Substitutions in a minibinder against an Acidovorax YkgJ family protein

The target was a YkgJ family cysteine cluster protein from Acidovorax, possibly a single domain of it.

Target sequence: MTYANKTDAGDFDTWLQSILASFKTGAGMDVPCGECRGCCSAGRFVHLLPSDQPAHSAIPKQFLIPAPGMAPGHAVMGYLDSGTCPMLKSGNCSVYSSRPSTCRTFDCRVLAATGLSMNGKWNERINDKVQTWQFTFSSAEALQRHKALRDAAAFIEKHAGAFPGGRAPTDPTSIAVLAIKVHSVFLSKSGDPNPANIAKAIVAESRRFESADS

Starting binder sequence: MSFFFLSFKLLKYILIHMNRFFSLKAFESDNPEAHKLLKEAEKLMEEFFEADDDDIEKKRELFYEIFKKFRKINKILEKDGIKSYKSSSFFFI

Modelled complex:
């Protein structure tokens, strides 16, 4: 028996403005997850920033290690061998009010918006939730932006070799996030089908997004 | 807490995540030193994954060398104004 109903993801353009702002500021997203805890059982880890002091205080130190390659104060909390976050207790996050920024900013709707899914058994619950999201489109321009997101994601997946150093993101979430940041490259009518030129435009737009005044 | 007490499965996932993160950030940088260090880290990661889990000293040495490469990359990106941890792009498998 499945309760596989569609879940309202909200107005697409409103969501797009919010997620782009979140990418720039690190502010959290209000994701209407309901009872879903798929991210908390996905066999992953959580990065804690130095500024995540409530999480550092609330999470037992045995679950934390220094984050490789980062300055002092950065930590990671690994999930258990069962694939479950150590702070997930009785089906709920025991540190919800103190969640690291990583947990507050993850929004699986990025996968729904770009048409991507994750691989592997640990991500089945995430993929199940992703398939339930339905956006509302209130204009032709919203539909055009949605298509641009999907086109950007498809290009990044298909043409990794066209990027500098032959290097592009390969995991679906990183592809989705990049695609959203650079989707404007796919809004204009392009007469240049050359993947290398498109990849250069994507790199330029990504750099512009990361360095833009806010 | 000492990383010697962590399972190598967790260390593997951490290394894979850090490599993906720094690949994305180096992608946003034209700095050739960052790209070179990333390639060197990837080569060391291959050695780390191929080493016998019972050879704890080799695994530890490789992990530290990879860690140092990632630290150098992070310093380069910070100097170039590429803000490593402001965005929600900290996703992993």
């Amino acid at each position: 028996m499945t309760y596989a109903n569609k879940t309202d993801a909200g107005d697409f353009d409103t969501w797009l403005q919010s997620i782009l702002a979140s990418f720039k500021t690190g502010a959290g997203m209000d994701v209407p997850c309901g009872e879903c805890r798929g991210c908390c059982s996905a066999g992953r880890f959580v990065h804690l920033l130095p500024s995540d002091q409530p999480a550092h205080s609330a999470i037992p130190k045995q679950f934390l290690i220094p984050a490789p390659g980062m300055a002092p104060g950065h930590a990671v909390m690994g999930y258990l061998d069962s694939g479950t976050c150590p702070m997930l207790k009785s089906g709920n996050c025991s540190v919800y009010s103190s969640r690291p920024s990583t947990c507050r900013t993850f929004d699986c709707r990025v996968l729904a918006a770009t048409g991507l899914s994750m691989n592997g058994k640990w991500n089945e619950r995430i993929n199940d939730k992703v398939q339930t999201w339905q956006f509302t489109f209130s204009s032709a321009e919203a539909l055009q932006r949605h298509k641009a997101l999907r086109d950007a994601a498809a290009f990044i997946e298909k043409h990794a070799g066209a990027f500098p150093g032959g290097r592009a993101p390969t995991d679906p979430t990183s592809i989705a996030v990049l695609a959203i940041k650079v989707h404007s490259v796919f809004l204009s009518k392009s007469g240049d089908p050359n993947p290398a030129n498109i990849a250069k435009a994507i790199v330029a737009e990504s750099r512009r997004f990361e360095s833009a005044d806010s | 807490m000492s990383f010697f007490f962590l399972s190598f499965k967790l260390l593997k996932y951490i290394l894979i995540h850090m490599n993906r993160f720094f690949s994305l950030k180096a992608f946003e940088s034209d700095n050739p030193e960052a790209h070179k260090l990333l390639k060197e880290a990837e080569k060391l990661m291959e050695e780390f994954f191929e080493a016998d889990d019972d050879d704890i000293e080799k695994k530890r040495e490789l992990f530290y060398e990879i860690f140092k490469k990632f630290r150098k990359i992070n310093k380069i990106l910070e100097k170039d104004g590429i803000k490593s941890y402001k965005s929600s792009s900290f996703f992993f498998i």

Every structure and outcome described here was computed, and none was measured in a laboratory.

The first design made the substitution D30W in a binder loop, where the aspartate had formed a salt bridge with target R207. Predicted affinity worsened sharply, and the starting sequence remained the incumbent, the best design so far. The variant could not be placed on the target with confidence. Losing the charge pair, adding a bulky ring or disturbing the loop could each have been responsible.

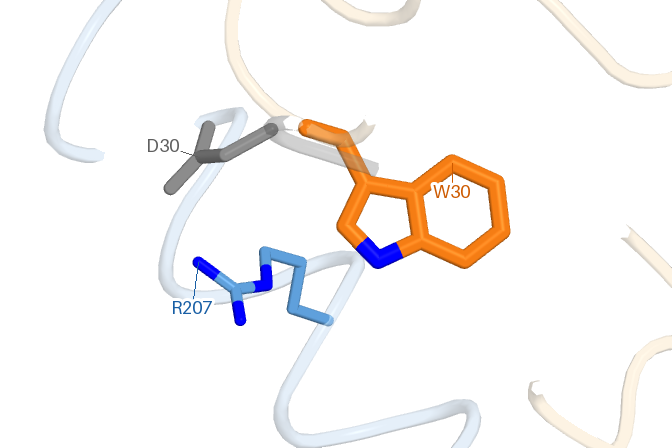
D30W near target R207, with the variant laid onto the earlier pose; close-ups show the old side chain in gray, the new one in orange and target residues in blue. These views use one predicted model apiece and draw its polar contacts as dashes; only those that persist from model to model count as bonds in the text.

S89A and F90Y came together in the binder's fourth helix, where neither original residue had held a consistent contact. The variant was predicted to bind better and became the incumbent. A89 rested against target T102 and F106. Y90 packed among target F23, F106, V110 and V177, hydrogen bonded to the backbone of T105 and D107, and used its own backbone to bond with T173. Tyrosine plausibly suited a hydrophobic site with backbone groups available to its hydroxyl, although alanine may also have helped by favoring the helix.

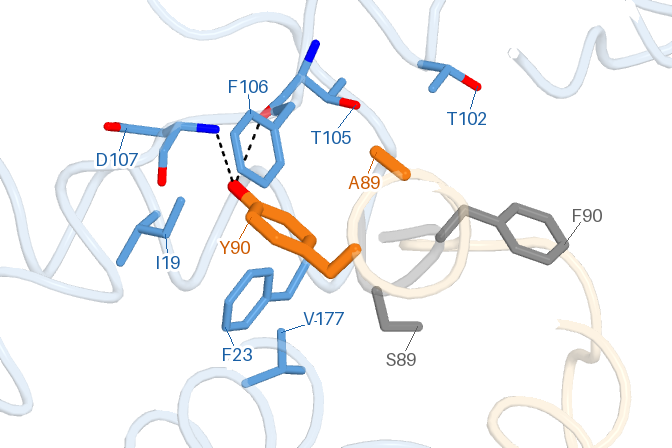
F90Y and S89A with target I19, F23, T102, T105, F106, D107 and V177.

L10E and F91L replaced a first-helix leucine that lay against target F45 and G78 and a fourth-helix phenylalanine that lay against target S174. The change seemed to hurt predicted binding and was dropped. E10 only grazed F45, and L91 only grazed S174. A carboxylate beside an aromatic surface and a smaller side chain at 91 were both plausible costs.

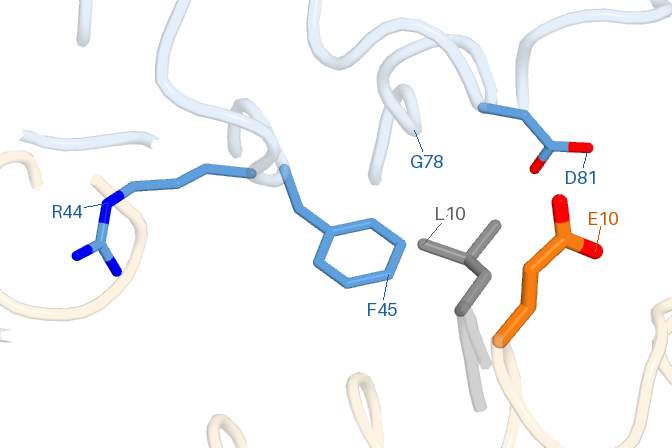
L10E with target R44, F45, G78 and D81.

K25L and E28R altered the charges on the binder's first helix. K25 had paired with target E210 while sitting near the like charge of K181. E28 had done the reverse, and had also hydrogen bonded to target S206. Relative to the incumbent, predicted binding was essentially unchanged, so neither was kept. L25 made no lasting contact, while R28 formed a salt bridge with E210. With opposite target charges so close together, the design may simply have traded one workable arrangement for another.

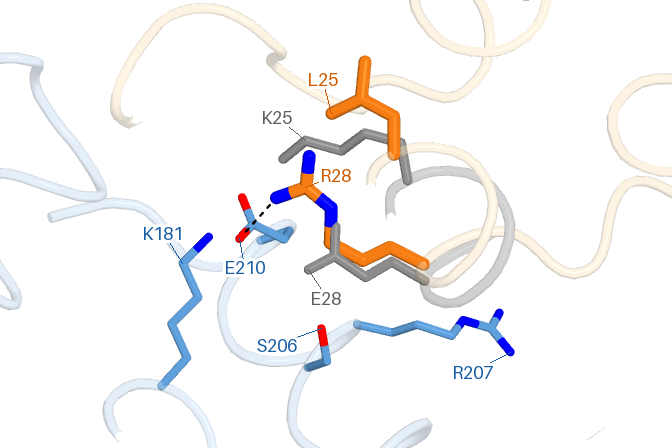
E28R and K25L with target K181, S206, R207 and E210.

Y85D removed a binder loop tyrosine that had packed against target M70 and H74. Predicted affinity was maintained, and the incumbent stood. D85 just brushed target L49, but binder M18 gained contact with target P68, and binder F21 with M70. That packing may have offset the loss of the ring.

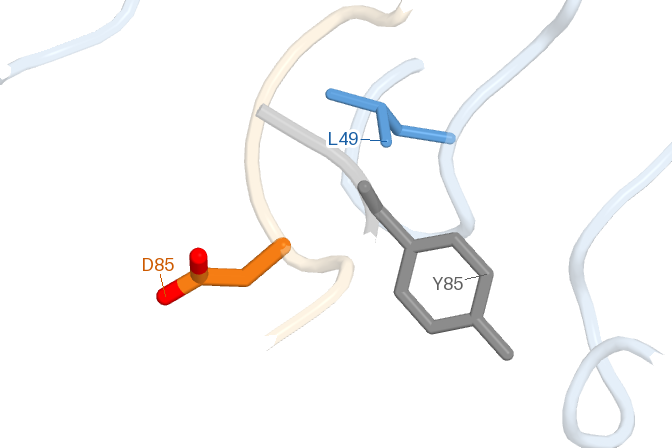
Y85D near target L49, with the old binder laid onto the new pose.

F67D, in the binder's third helix, replaced a ring that had leaned on target P68 and G69. The variant was expected to bind better and was carried forward. D67 hydrogen bonded to the backbone of G69, while binder I14, M18 and F21 gained packing against target I65, P68 and M70, respectively. A glycine leaves its backbone accessible, so a small polar partner probably suited this spot, with the first helix covering the nonpolar side chains nearby.

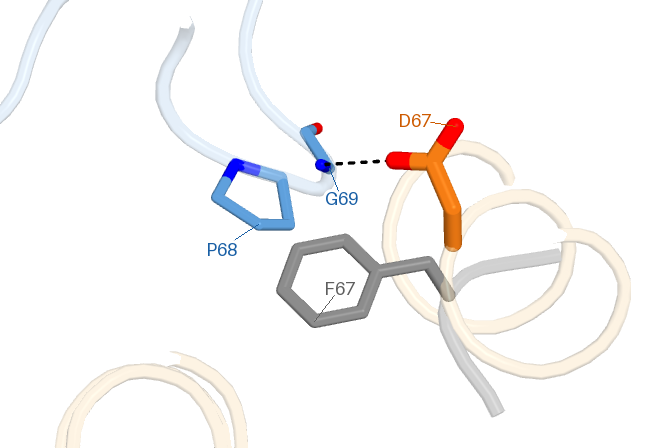
F67D with target P68 and G69.

The next design combined H35Y, at a second-helix position with no regular target contact, and S87Y, at a loop serine that touched target F23. The change appeared to hurt in the prediction and was discarded. Neither tyrosine found a stable partner, the binder shifted, and I14, M18 and F21 lost the contacts they had just gained. A large ring may have fitted poorly at 87, but that substitution was not tested alone.

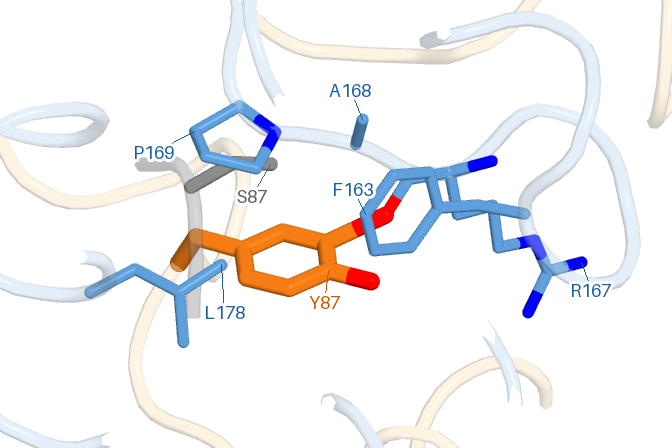
S87Y with target F163, R167, A168, P169 and L178, the old binder laid onto the new pose.

E28L was paired with D80F. Binder E28 had engaged target K181, S206 and E210, whereas D80, in the third helix, had no persistent contact. Against the incumbent, predicted binding deteriorated greatly, and both were rejected. No reliable binding arrangement emerged. Since arginine had been tolerated at 28, this charged patch may have needed a polar partner of either sign, though D80F could also have damaged the binder.

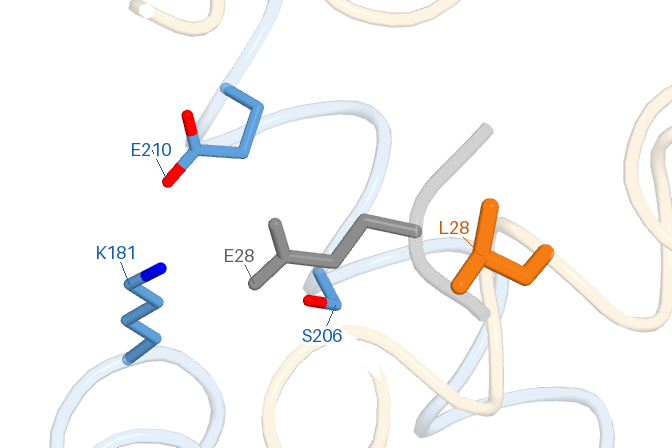
E28L with target K181, S206 and E210, the variant laid onto the earlier pose.

F92M changed a fourth-helix residue that packed against target F45, H47 and V76 and shared a backbone hydrogen bond with F45. Computed affinity held level, and the phenylalanine stayed. M92 kept the packing on F45 and H47 without the V76 contact or the hydrogen bond. A flexible hydrophobic side chain was apparently an adequate stand-in on this strand surface.

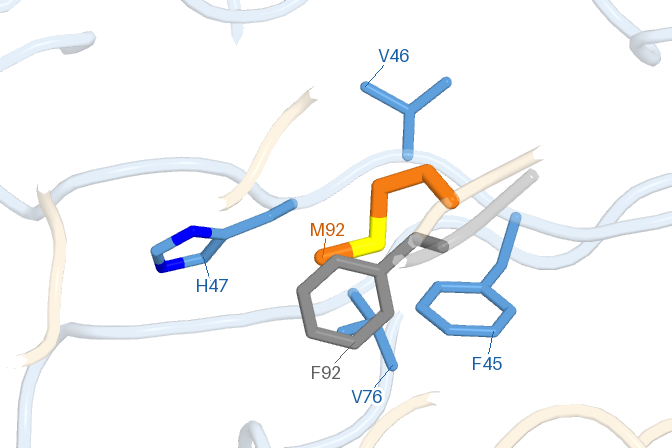
F92M with target F45, V46, H47 and V76.

Y85D was then tried on the incumbent carrying D67, where the tyrosine touched target H47, L49, M70 and H74. This variant was predicted to bind worse and was set aside. D85 made only glancing contact with L49 and H74, and binder L24 lost its packing on target L178. The M18 and F21 contacts that may have compensated earlier were already present, which could explain why the same substitution now carried a cost.

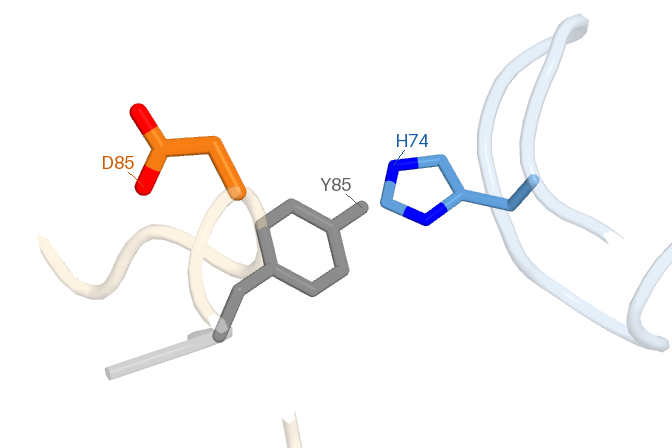
Y85D near target H74, with the old binder laid onto the new pose.

L6Y enlarged a residue in the binder's N-terminal loop that had scarcely reached target D81. The change seemed to do nothing for predicted binding and was not retained. Y6 packed against target L64 and I65 and hydrogen bonded to the L64 backbone. The added contacts did not explain the flat result.

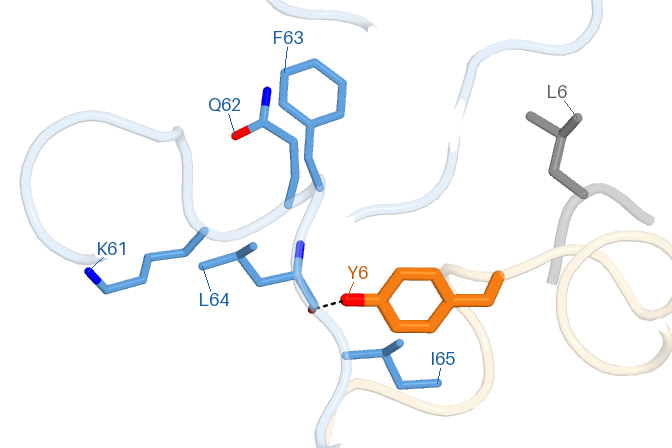
L6Y with target K61, Q62, F63, L64 and I65, the old binder laid onto the new pose.

L24F was combined with Y85D. In the first helix, L24 had touched only target L178, while Y85 still lay against target H47, L49, M70 and H74. Predicted binding improved over the incumbent, and both substitutions were carried forward. F24 spread across target P169, S174, V177 and L178, and binder F27 also gained contact with P169. D85 merely sat near the like charge of target E210. Because Y85D alone had hurt this same incumbent, the gain probably came from the larger ring filling a mostly hydrophobic patch, although L24F was never tried alone.

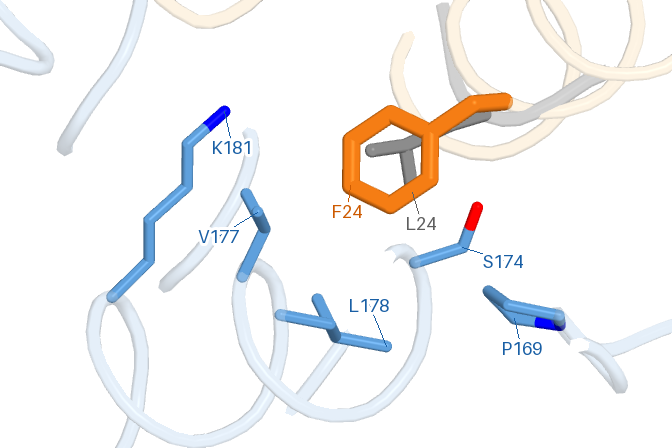
L24F with target P169, S174, V177, L178 and K181.

E42Y removed a salt bridge between the binder's second helix and target R167. Modelled affinity was maintained, and the substitution was not adopted. Y42 had no dependable contact, but binder H35 hydrogen bonded to R167 and binder F27 packed against it. Those partners may have made the salt bridge dispensable.

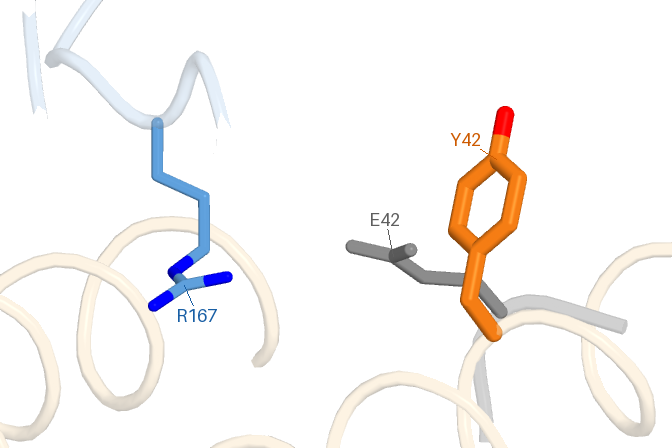
E42Y near target R167.

H17M and Y90T were made together. Binder H17, in the first helix, had packed against target R44 and F45, and Y90 had filled the site around target F23 and F106 while bonding to nearby backbone. The variant was predicted to bind worse, so the incumbent remained. M17 still touched F45 and reached target V76, but T90 hardly met target T102 and T173. The binder shifted, and its residues K86, S88 and A89 lost contacts. Threonine was probably too short to replace either the ring or its distant hydroxyl, though H17M may have contributed.

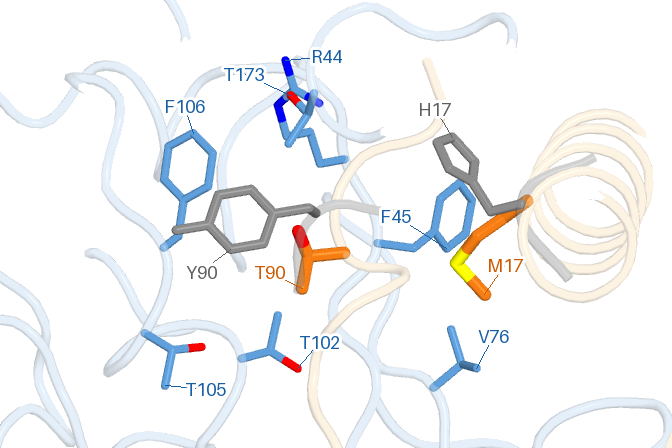
Y90T and H17M with target R44, F45, V76, T102, T105, F106 and T173.

Y13R and H35Y changed two lightly engaged binder residues: Y13 skimmed target R44 and F45 from the first helix, and H35 skimmed target R167. The change seemed to make no difference to predicted binding, and neither was kept. R13 packed on F45 and hydrogen bonded to the backbone of target G43 and Y79, and Y35 packed on R167. Binder H17 lost target R44, perhaps cancelling those gains. The tolerance of Y35 here pointed toward S87Y as the cause of the earlier loss, albeit on a different background.

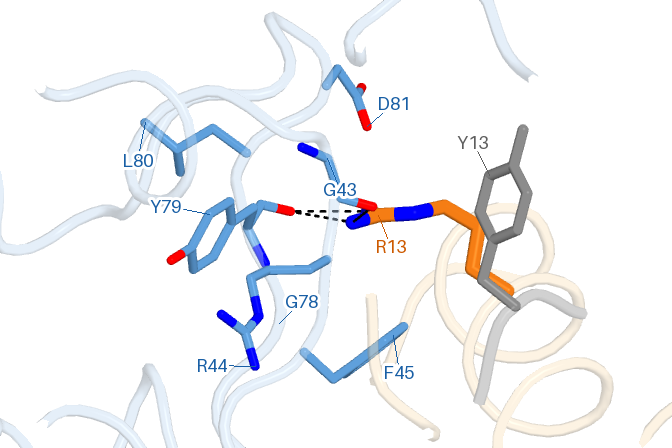
Y13R with target G43, R44, F45, G78, Y79, L80 and D81.

Y13R, again replacing the light contact with target R44 and F45, was also paired with L38F, at a second-helix leucine that rested on target R167. Compared with the incumbent, predicted binding stayed about level, and the pair was dropped. R13 packed on F45 without the backbone bonds, and F38 only grazed R167. Binder H17 again lost R44, suggesting that an arginine at 13 rearranged this region without strengthening it.

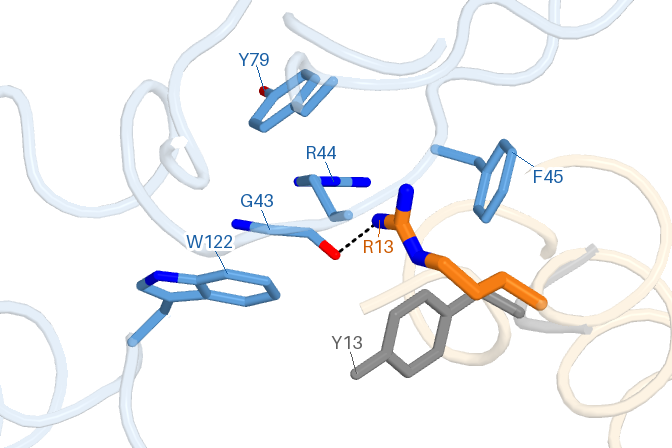
Y13R with target G43, R44, F45, Y79 and W122.

F22W and R71N replaced residues in the binder's first and third helices that both packed against target G69. Predicted affinity was maintained, leaving the incumbent in place. W22 touched G69 and M70 and hydrogen bonded to the backbone of target P68, while N71 nearly lost G69. A gain at one position may have balanced a loss at the other.

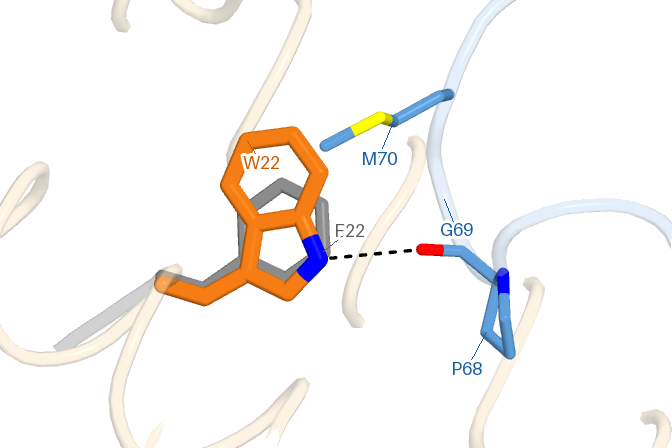
F22W with target P68, G69 and M70.

The best design overall carried L24F, F67D, Y85D, S89A and F90Y. It was predicted to bind far better than the start, with a confidently modelled interface.

Final binder sequence: MSFFFLSFKLLKYILIHMNRFFSFKAFESDNPEAHKLLKEAEKLMEEFFEADDDDIEKKRELFYEIDKKFRKINKILEKDGIKSDKSSAYFFI

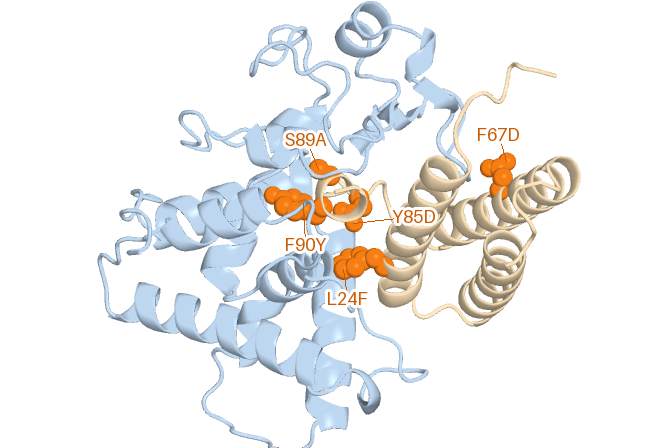
The whole final complex, with the target in pale blue, the binder in pale orange and side chains that differ from the start as orange spheres.

The predictions favored aromatic side chains at two hydrophobic sites on this target. One took tyrosine at binder position 90, packed among target F23, F106, V110 and V177 and bonded to the T105 and D107 backbone, with a small alanine beside it at 89. The other took phenylalanine at 24, against target P169, V177 and L178, next to binder F27. Both preferences were inferred from paired substitutions. The clearest single gain was aspartate at 67, facing the backbone of target G69, while hydrophobic binder residues 14, 18 and 21 covered target F45, I65, P68 and M70. Position 92 accepted phenylalanine or methionine against target F45 and H47.

The predictions also favored keeping aspartate at 30, which began as a partner for target R207, and a charged residue at 28, near target K181 and E210. They argued against tryptophan at 30 and, less directly, against leucine at 28, phenylalanine at 80, tyrosine at 87, glutamate at 10 and smaller side chains at 90 or 91. Aspartate at 85 was carried along with no predicted benefit of its own, and extra contacts at 6, 13, 22 and 35 brought no net computed gain in the designs tried.